A threonine sat midway along one helix of the target, phosphoribosyl-ATP pyrophosphatase from bacteria, offering a hydroxyl in a site lined largely with leucine, isoleucine and valine. Against this surface lay a 69-residue minibinder with two helices.

Target sequence: MLSDLYEEIKLRKTQPKEGSYTNYLFEKGLDKILKKVGEETTEVVIAAKNNNEELISEITDLTYHLLVLLAEKDIPLEDIKQELQSREGKLSKTSDRKEINDL

Starting binder: GSDDDDDDDDQKKAIIELFGELAEITTIILKKIVKQEPGNPKLKKIAKEIKEQLKKNEKALKEILSDDG

Folding the sequences together gives this model.
Amino acid sequence: MLSDLYEEIKLRKTQPKEGSYTNYLFEKGLDKILKKVGEETTEVVIAAKNNNEELISEITDLTYHLLVLLAEKDIPLEDIKQELQSREGKLSKTSDRKEINDL
Amino acid sequence: GSDDDDDDDDQKKAIIELFGELAEITTIILKKIVKQEPGNPKLKKIAKEIKEQLKKNEKALKEILSDDG
């Protein structure tokens, strides 16, 4: 799913389409893409005040713009997966919760 | 899941954890981008601003979704 989306985004870079928002972002360049990433993180907070449907939509938008950012800088999705896997032992919340008793 | 009301608090916790993971992913990406252009002060500034915004947004998200009311 994320890999399929990332491949589609990369296709817009090599096979541009008129009217494509993805191509608009690549044309504007890194500064615009980074601005959109920052804006979308804020939109998640705003949507959380409204309802879960909007929250999911804004999280999806954030994810999309992150993939565009990766494609802009030619960072393989595999590099991100490897970094996350190296951190997974630290991201396991259940083993660090001494204060939480699951009664 | 047949219990809708109890799942709402679990969904809120899951969303906070998901945003925290996305924030960490974003930080990883920003670090790689800055390393690719170490002499670009504009890039370093933007990356720092986004990292600071992510921390604020994560805190705000926790407060909104963990509302006492």

None of these binders was made or tested, so every structure and binding effect here is a prediction.

That threonine, target T41, was hydrogen-bonded to N57 on the binder's second helix, which ran alongside the target from D31 to K49. The binder's first helix laid hydrophobic side chains across target residues including L55, L62, L66 and I80. Binder E24, E37 and K42 formed salt bridges with target R87, K73 and D31, respectively. Each design below was made by substitution in the best binder so far, the template.

## Design 1: positions 13, 29 and 43

In models of the complex, the design with K to R at position 13, I to L at 29 and L to A at 43 bound less favorably than the template and was dropped. Binder I29, on the first helix, had nestled among target L66, L69, L70 and I80, whereas K13 had no lasting partner and L43 only grazed the target. The variant could not be placed reliably. Leucine's different branching may have fitted that cluster poorly, but no substitution was isolated.

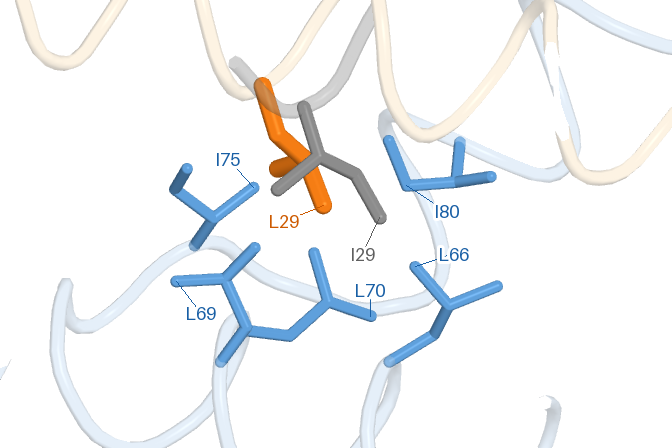
I to L at position 29 beside target L66, L69, L70 and I80, with the old side chain gray, the new one orange and the target's residues blue. Dashes in these pictures mark polar contacts in a single prediction; the description keeps to bonds found in a majority of the models.

## Design 2: positions 46 and 53

The predicted outcome of I to M at position 46 with Q to L at 53 was a gain in binding, and this became the template. On the second helix, M46 kept the contact with target L34 and also reached D31. Binder Q53 had skimmed target G38, T41 and T42, while L53 settled against G38. Glycine leaves a helix surface open for a nonpolar side chain to cover, though either substitution could have supplied the gain.

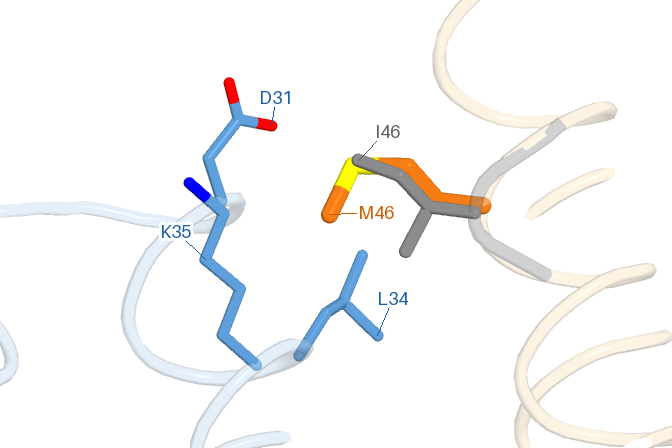
I to M at position 46, with target D31, L34 and K35.

## Design 3: position 33

Against the template, the computed result for I to W at position 33 was a large loss of binding, so isoleucine stayed. Near the end of the first helix, it had rested against target L69 and K73. Tryptophan left the binder without a dependable placement, which suggested that the indole was too bulky for this spot.

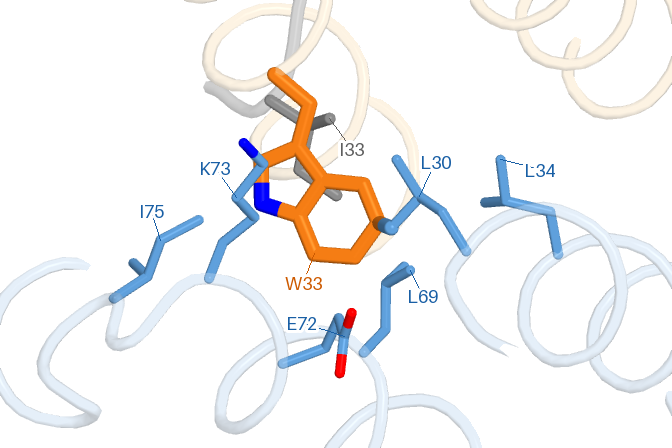
I to W at position 33, with target L30, L34, L69, K73 and I75.

## Design 4: position 24

With E to Q at position 24, binding was expected to be on par with the template, which was retained. Binder E24 had touched target L84 and paired with R87; the neutral glutamine merely brushed L84. The salt bridge apparently contributed little overall, as is common for ion pairs that compete with water.

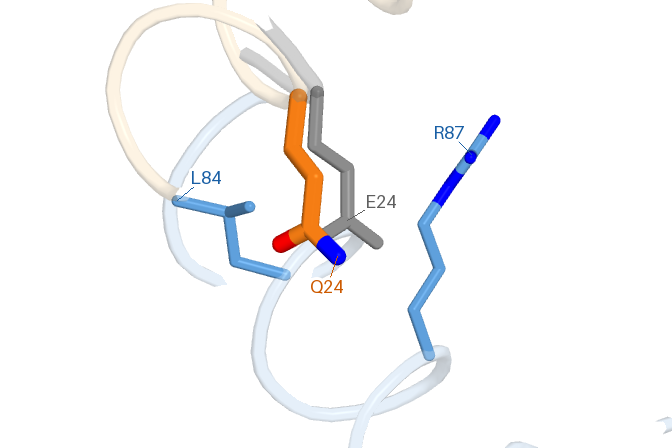
E to Q at position 24, with target L84 and R87.

## Design 5: positions 28 and 43

With I to D at position 28 and L to M at 43, predicted binding fell steeply, and neither was kept. Binder I28 had lain against target E83 and L84, while L43 was marginal to the interface. No trustworthy arrangement emerged. A carboxylate replacing a hydrophobic group beside target E83 seemed the likelier cause, though the methionine could not be cleared.

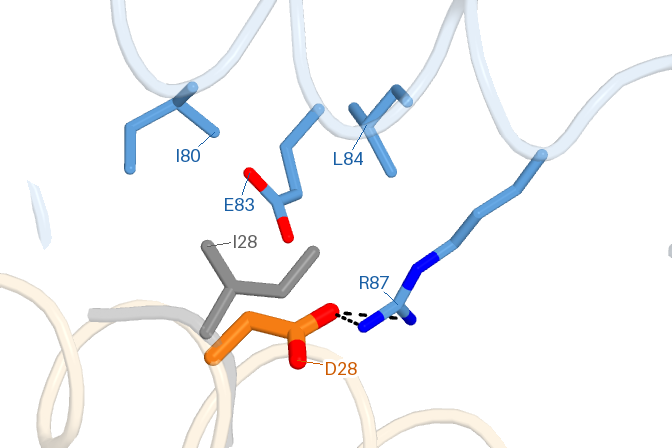
I to D at position 28, with target I80, E83, L84 and R87.

## Design 6: position 54

L to V at position 54 improved the predicted affinity and entered the template. Both side chains leaned on target T41 from the second helix, so the contacts did not explain the gain. Perhaps the shorter valine fitted more comfortably beside the threonine.

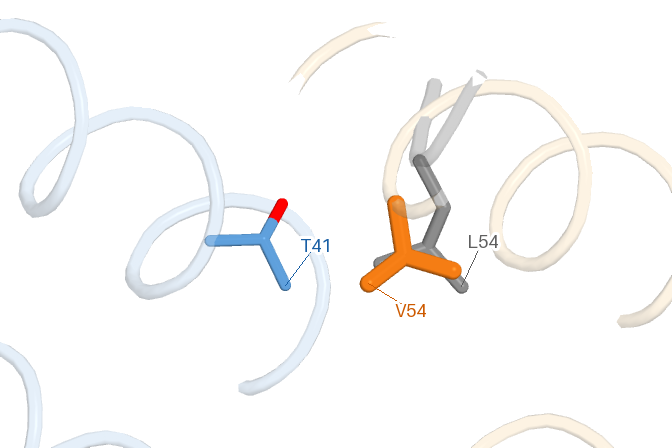
L to V at position 54, with target T41.

## Design 7: position 54 again

In the modelled complex, V to M at position 54 bound about as favorably as the template, and valine stayed. Methionine still met target T41, although binder F19 and N57 lost their packing there and binder L22 lost target L66. Since this long side chain was tolerated, size alone could not account for valine's advantage over leucine; shape and flexibility may have mattered.

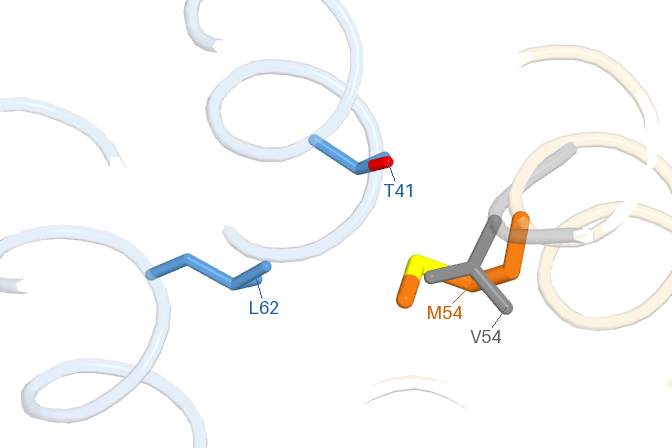
V to M at position 54, with target T41 and L62.

## Design 8: positions 33 and 61

I to W at position 33 with L to W at 61 produced a large predicted loss and was discarded. Binder I33 had contacted target L69 and K73, and binder L61, on the second helix, target V44. The variant's position was uncertain. Because W33 had already done comparable harm alone, little could be learned about W61.

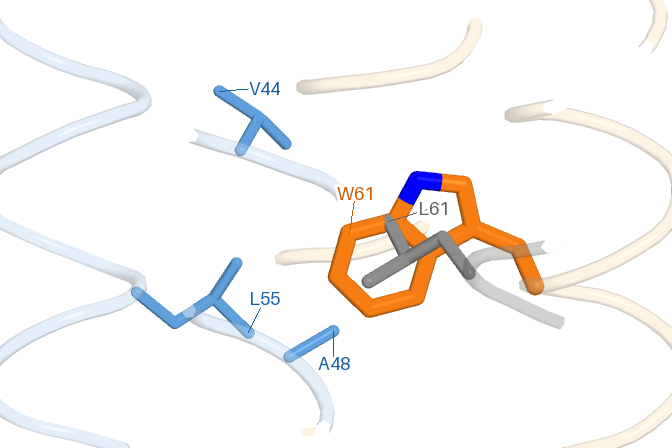
L to W at position 61, with target V44, A48 and L55.

## Design 9: positions 11 and 65

Relative to the template, Q to R at position 11 with L to F at 65 came out as a computed loss and was set aside. Binder R11 remained against target N52 but lacked glutamine's hydrogen bond. Binder F65 kept target A48 and gave up L55, while binder L61 came away from target V44. Either the missing bond or the disturbed packing could have been responsible.

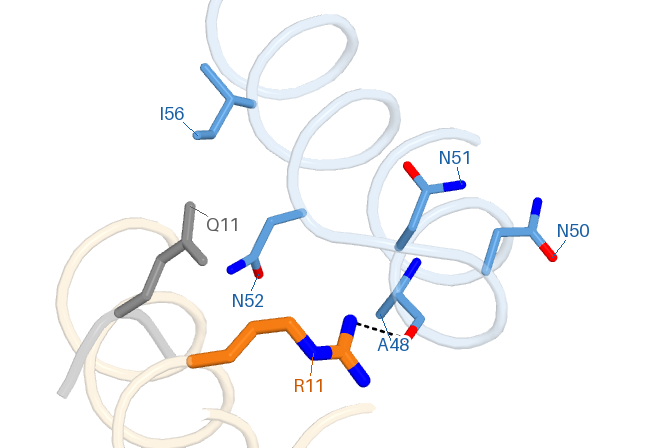
Q to R at position 11, with target A48, N52 and I56.

## Design 10: positions 22, 25, 46 and 55

The design with L to W at position 22, I to R at 25, M to T at 46 and K to E at 55 was expected to bind far more weakly, and the template stood. Binder L22 had met target L62, T63 and L66, binder I25 target I80 and L84, and binder M46 target D31 and L34; K55 had been free. The new complex was poorly defined. Bulk at 22, charge against hydrophobic residues at 25 and shorter reach at 46 were all plausible causes.

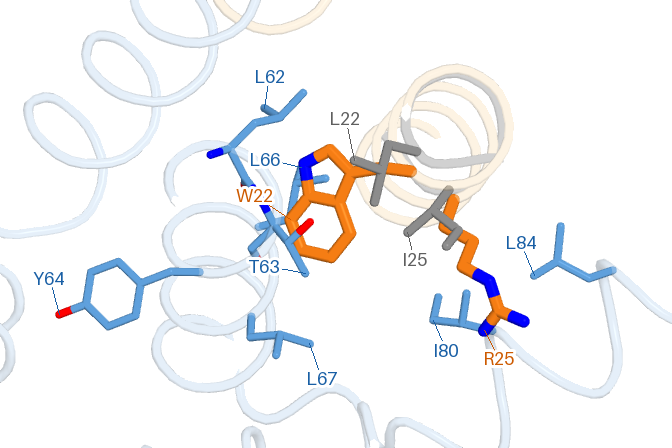
L to W at position 22 and I to R at 25, laid onto the template's pose, with target L62, T63, L66, I80 and L84.

## Design 11: positions 24, 25, 36 and 50

With E to D at position 24, I to Y at 25, Q to V at 36 and I to W at 50, modelled binding went sharply down, and none was retained. The binder's two isoleucines had covered target I80 and L84 (from 25) and L34 (from 50). Binder E24 had paired with target R87, and Q36 had only skirted the interface. Without a credible placement, crowding by the two aromatic rings remained a guess.

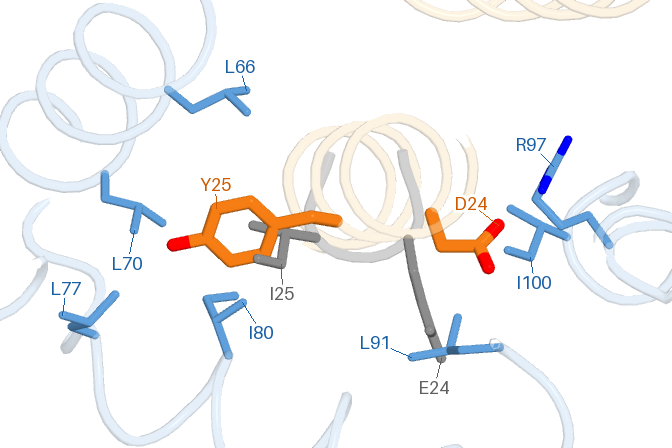
I to Y at position 25 and E to D at 24, with target residues including L66, L70 and I80.

## Design 12: positions 24, 44 and 51

E to L at position 24, K to R at 44 and K to I at 51 together raised the predicted affinity, and all were carried forward. Binder L24 lay against target L84, giving up the salt bridge to R87, while positions 44 and 51 had no stable target partner before or after. Elsewhere, binder I33 gained target I75, and binder I15 and L22 lost target I59 and L66, respectively. Leucine meeting leucine was an appealing explanation, but indirect effects of the other substitutions remained possible.

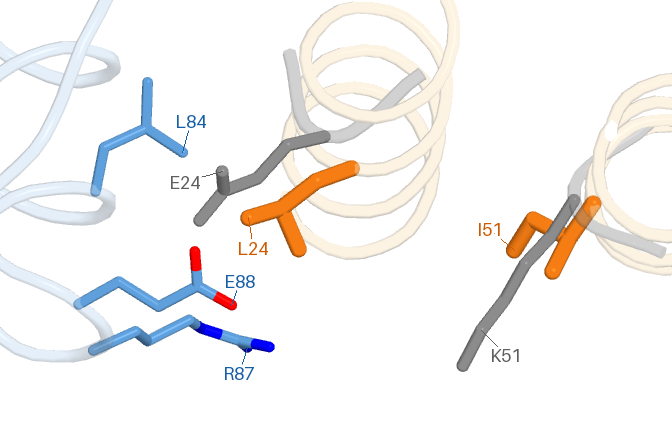
E to L at position 24 and K to I at 51, with target L84, R87 and E88.

## Design 13: positions 32, 53 and 65

As modelled, the design with K to E at position 32, L to D at 53 and L to E at 65 bound less favorably than the template and was dropped. Binder E32 still touched target I75 but forfeited lysine's salt bridge to D79. Binder D53 disengaged from target G38, and binder E65 from target A48 and L55. Each carboxylate thus removed an interaction, and contacts gained along the first helix evidently did not compensate.

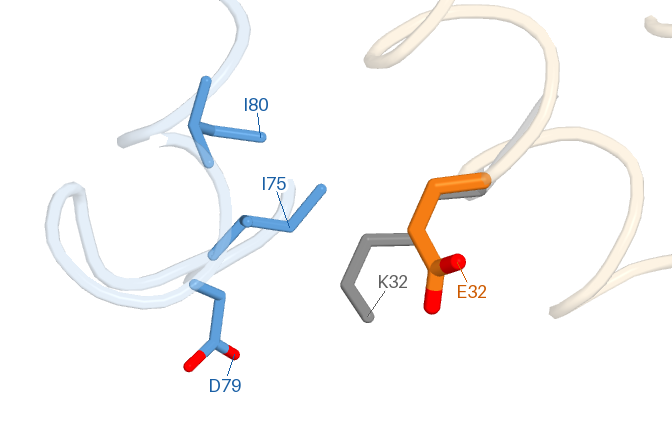
K to E at position 32, with target I75, D79 and I80.

## Design 14: positions 22 and 31

The computed outcome of L to K at position 22 with K to R at 31 was a gain, making this the template. Binder K22 exchanged leucine's contact with target L62 for I59 and T63, presumably using its long aliphatic stem, and binder F19 also gained target I59. Position 31, previously unengaged, now put a positive charge near target R87. That would ordinarily be unfavorable, so the repacking looked the likelier benefit, though neither substitution was tried alone.

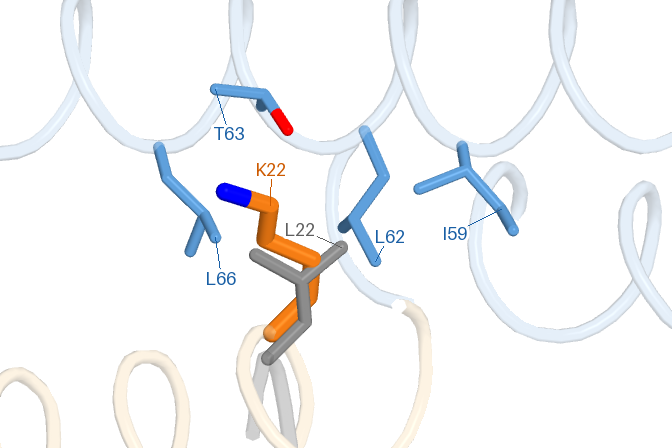
L to K at position 22, with target I59, L62, T63 and L66.

## Design 15: positions 24, 30, 33 and 57

Compared with the template, L to V at position 24, L to M at 30, I to L at 33 and N to F at 57 amounted to a large predicted loss, and none survived. Binder N57 had hydrogen-bonded to target T41, including its backbone, and to T42, which phenylalanine's ring cannot do. Yet binder L24 had also contacted target L84 and R87, and binder I33 target L69, K73 and I75, with L30 peripheral. The variant's pose was too uncertain to apportion blame.

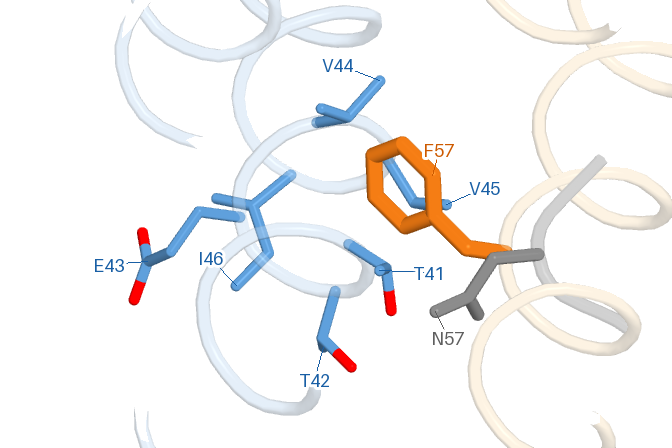
N to F at position 57, laid onto the template's pose, with target T41, T42, V44 and V45.

## Design 16: positions 24, 37 and 57

With L to D at position 24, E to L at 37 and N to T at 57, much weaker binding was expected, and the template was unchanged. Binder T57 touched target T41, V44 and V45 but made none of asparagine's hydrogen bonds. In the binder's loop, L37 lost the salt bridge to target K73, while binder D24 kept target L84 but not R87. Binder F19 and A60 also lost packing, though L53 gained some. The missing polar interactions probably mattered, in unknown proportions.

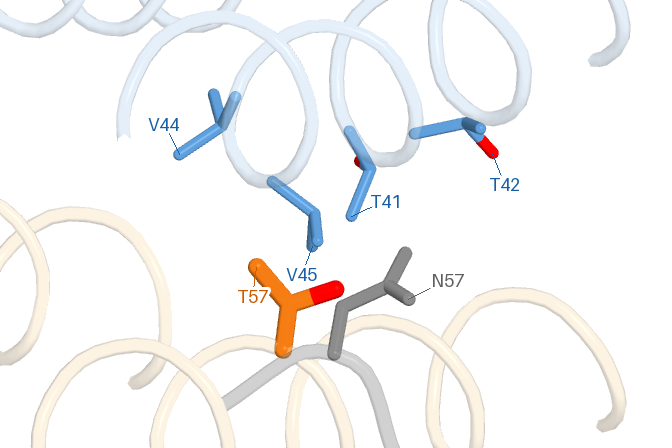
N to T at position 57, with target T41, T42, V44 and V45.

## Design 17: positions 53 and 58

Predicted binding dropped a long way with L to Y at position 53 and E to S at 58, so both were rejected. Binder L53 had covered target G38, whereas E58 had no regular partner. No convincing complex resulted. Tyrosine may have been too large where the helices approached closely, or serine may have destabilized the binder's helix.

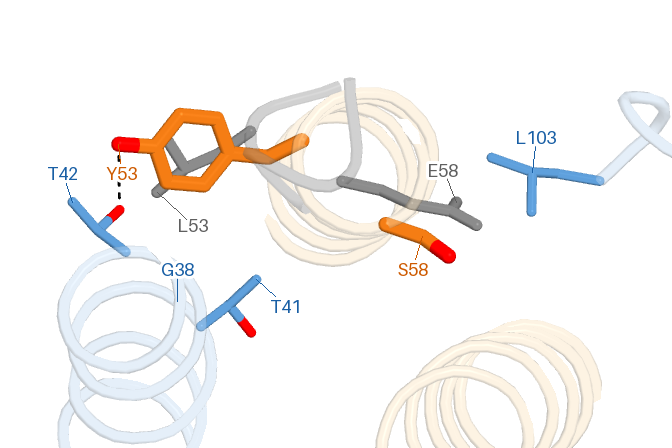
L to Y at position 53 and E to S at 58, with target G38, T41, T42 and L103.

## Design 18: positions 1, 11, 27 and 58

G to S at position 1, Q to M at 11, T to E at 27 and E to Y at 58 jointly improved the computed affinity and were kept. Binder M11 stayed against target N52 without glutamine's hydrogen bond. Binder E27 reached target I100, where threonine had made no lasting contact, and binder R31 gained target L103. Positions 1 and 58 remained unengaged. Contact with the target's C-terminal loop may have explained the gain, although no substitution was isolated.

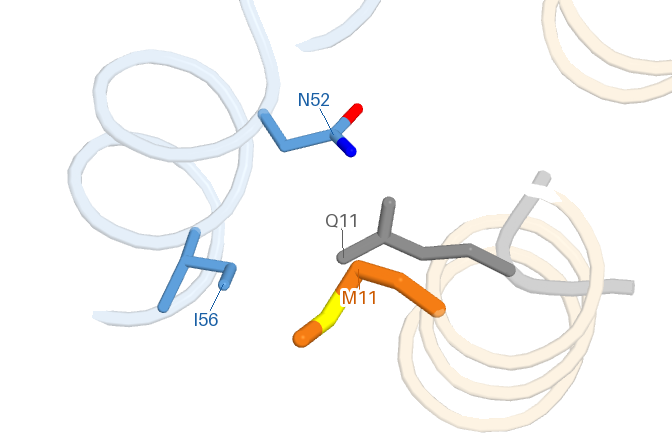
Q to M at position 11, with target N52 and I56.

## The resulting binder

Design 18 was the best overall, with a confidently modelled interface and predicted binding far better than at the start. It combined the substitutions of designs 2, 6, 12, 14 and 18.

Final binder: SSDDDDDDDDMKKAIIELFGEKALITEIILRKIVKQEPGNPKLRKMAKEIIELVKKNYKALKEILSDDG

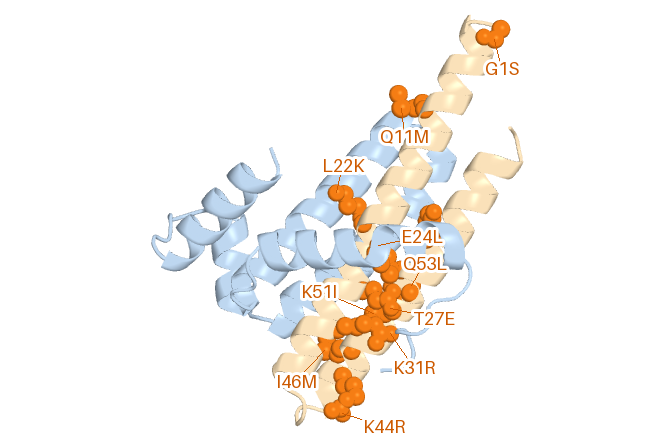
The whole final complex, with the target pale blue, the binder pale orange and the side chains that differ from the start as orange spheres.

The predictions favored a mostly aliphatic face on the binder's first helix, with L24, I25, I28, I29 and I33 covering the target from L66 to R87, and I15, L18 and F19 extending it around target L55 and I59. Lysine suited position 22 beside target T63. On the second helix, the favored binder placed methionine at 46 and isoleucine at 50 against target L34, leucine at 53 over G38, valine at 54 against T41 (methionine did about as well), and leucines at 61 and 65 against L55.

Among polar contacts, the predictions favored keeping binder N57 bonded to target T41 and T42, binder E37 opposite target K73 and binder K32 near target D79, with binder E27 and R31 reaching the target's tail. The salt bridge at position 24 appeared dispensable. The clearest thing to avoid was tryptophan at 33. On the weaker evidence of combined substitutions, the predictions also disfavored large aromatics at 22, 25, 50 and 53, arginine at 25, acids at 28, 32, 53 and 65, and replacing the asparagine at 57.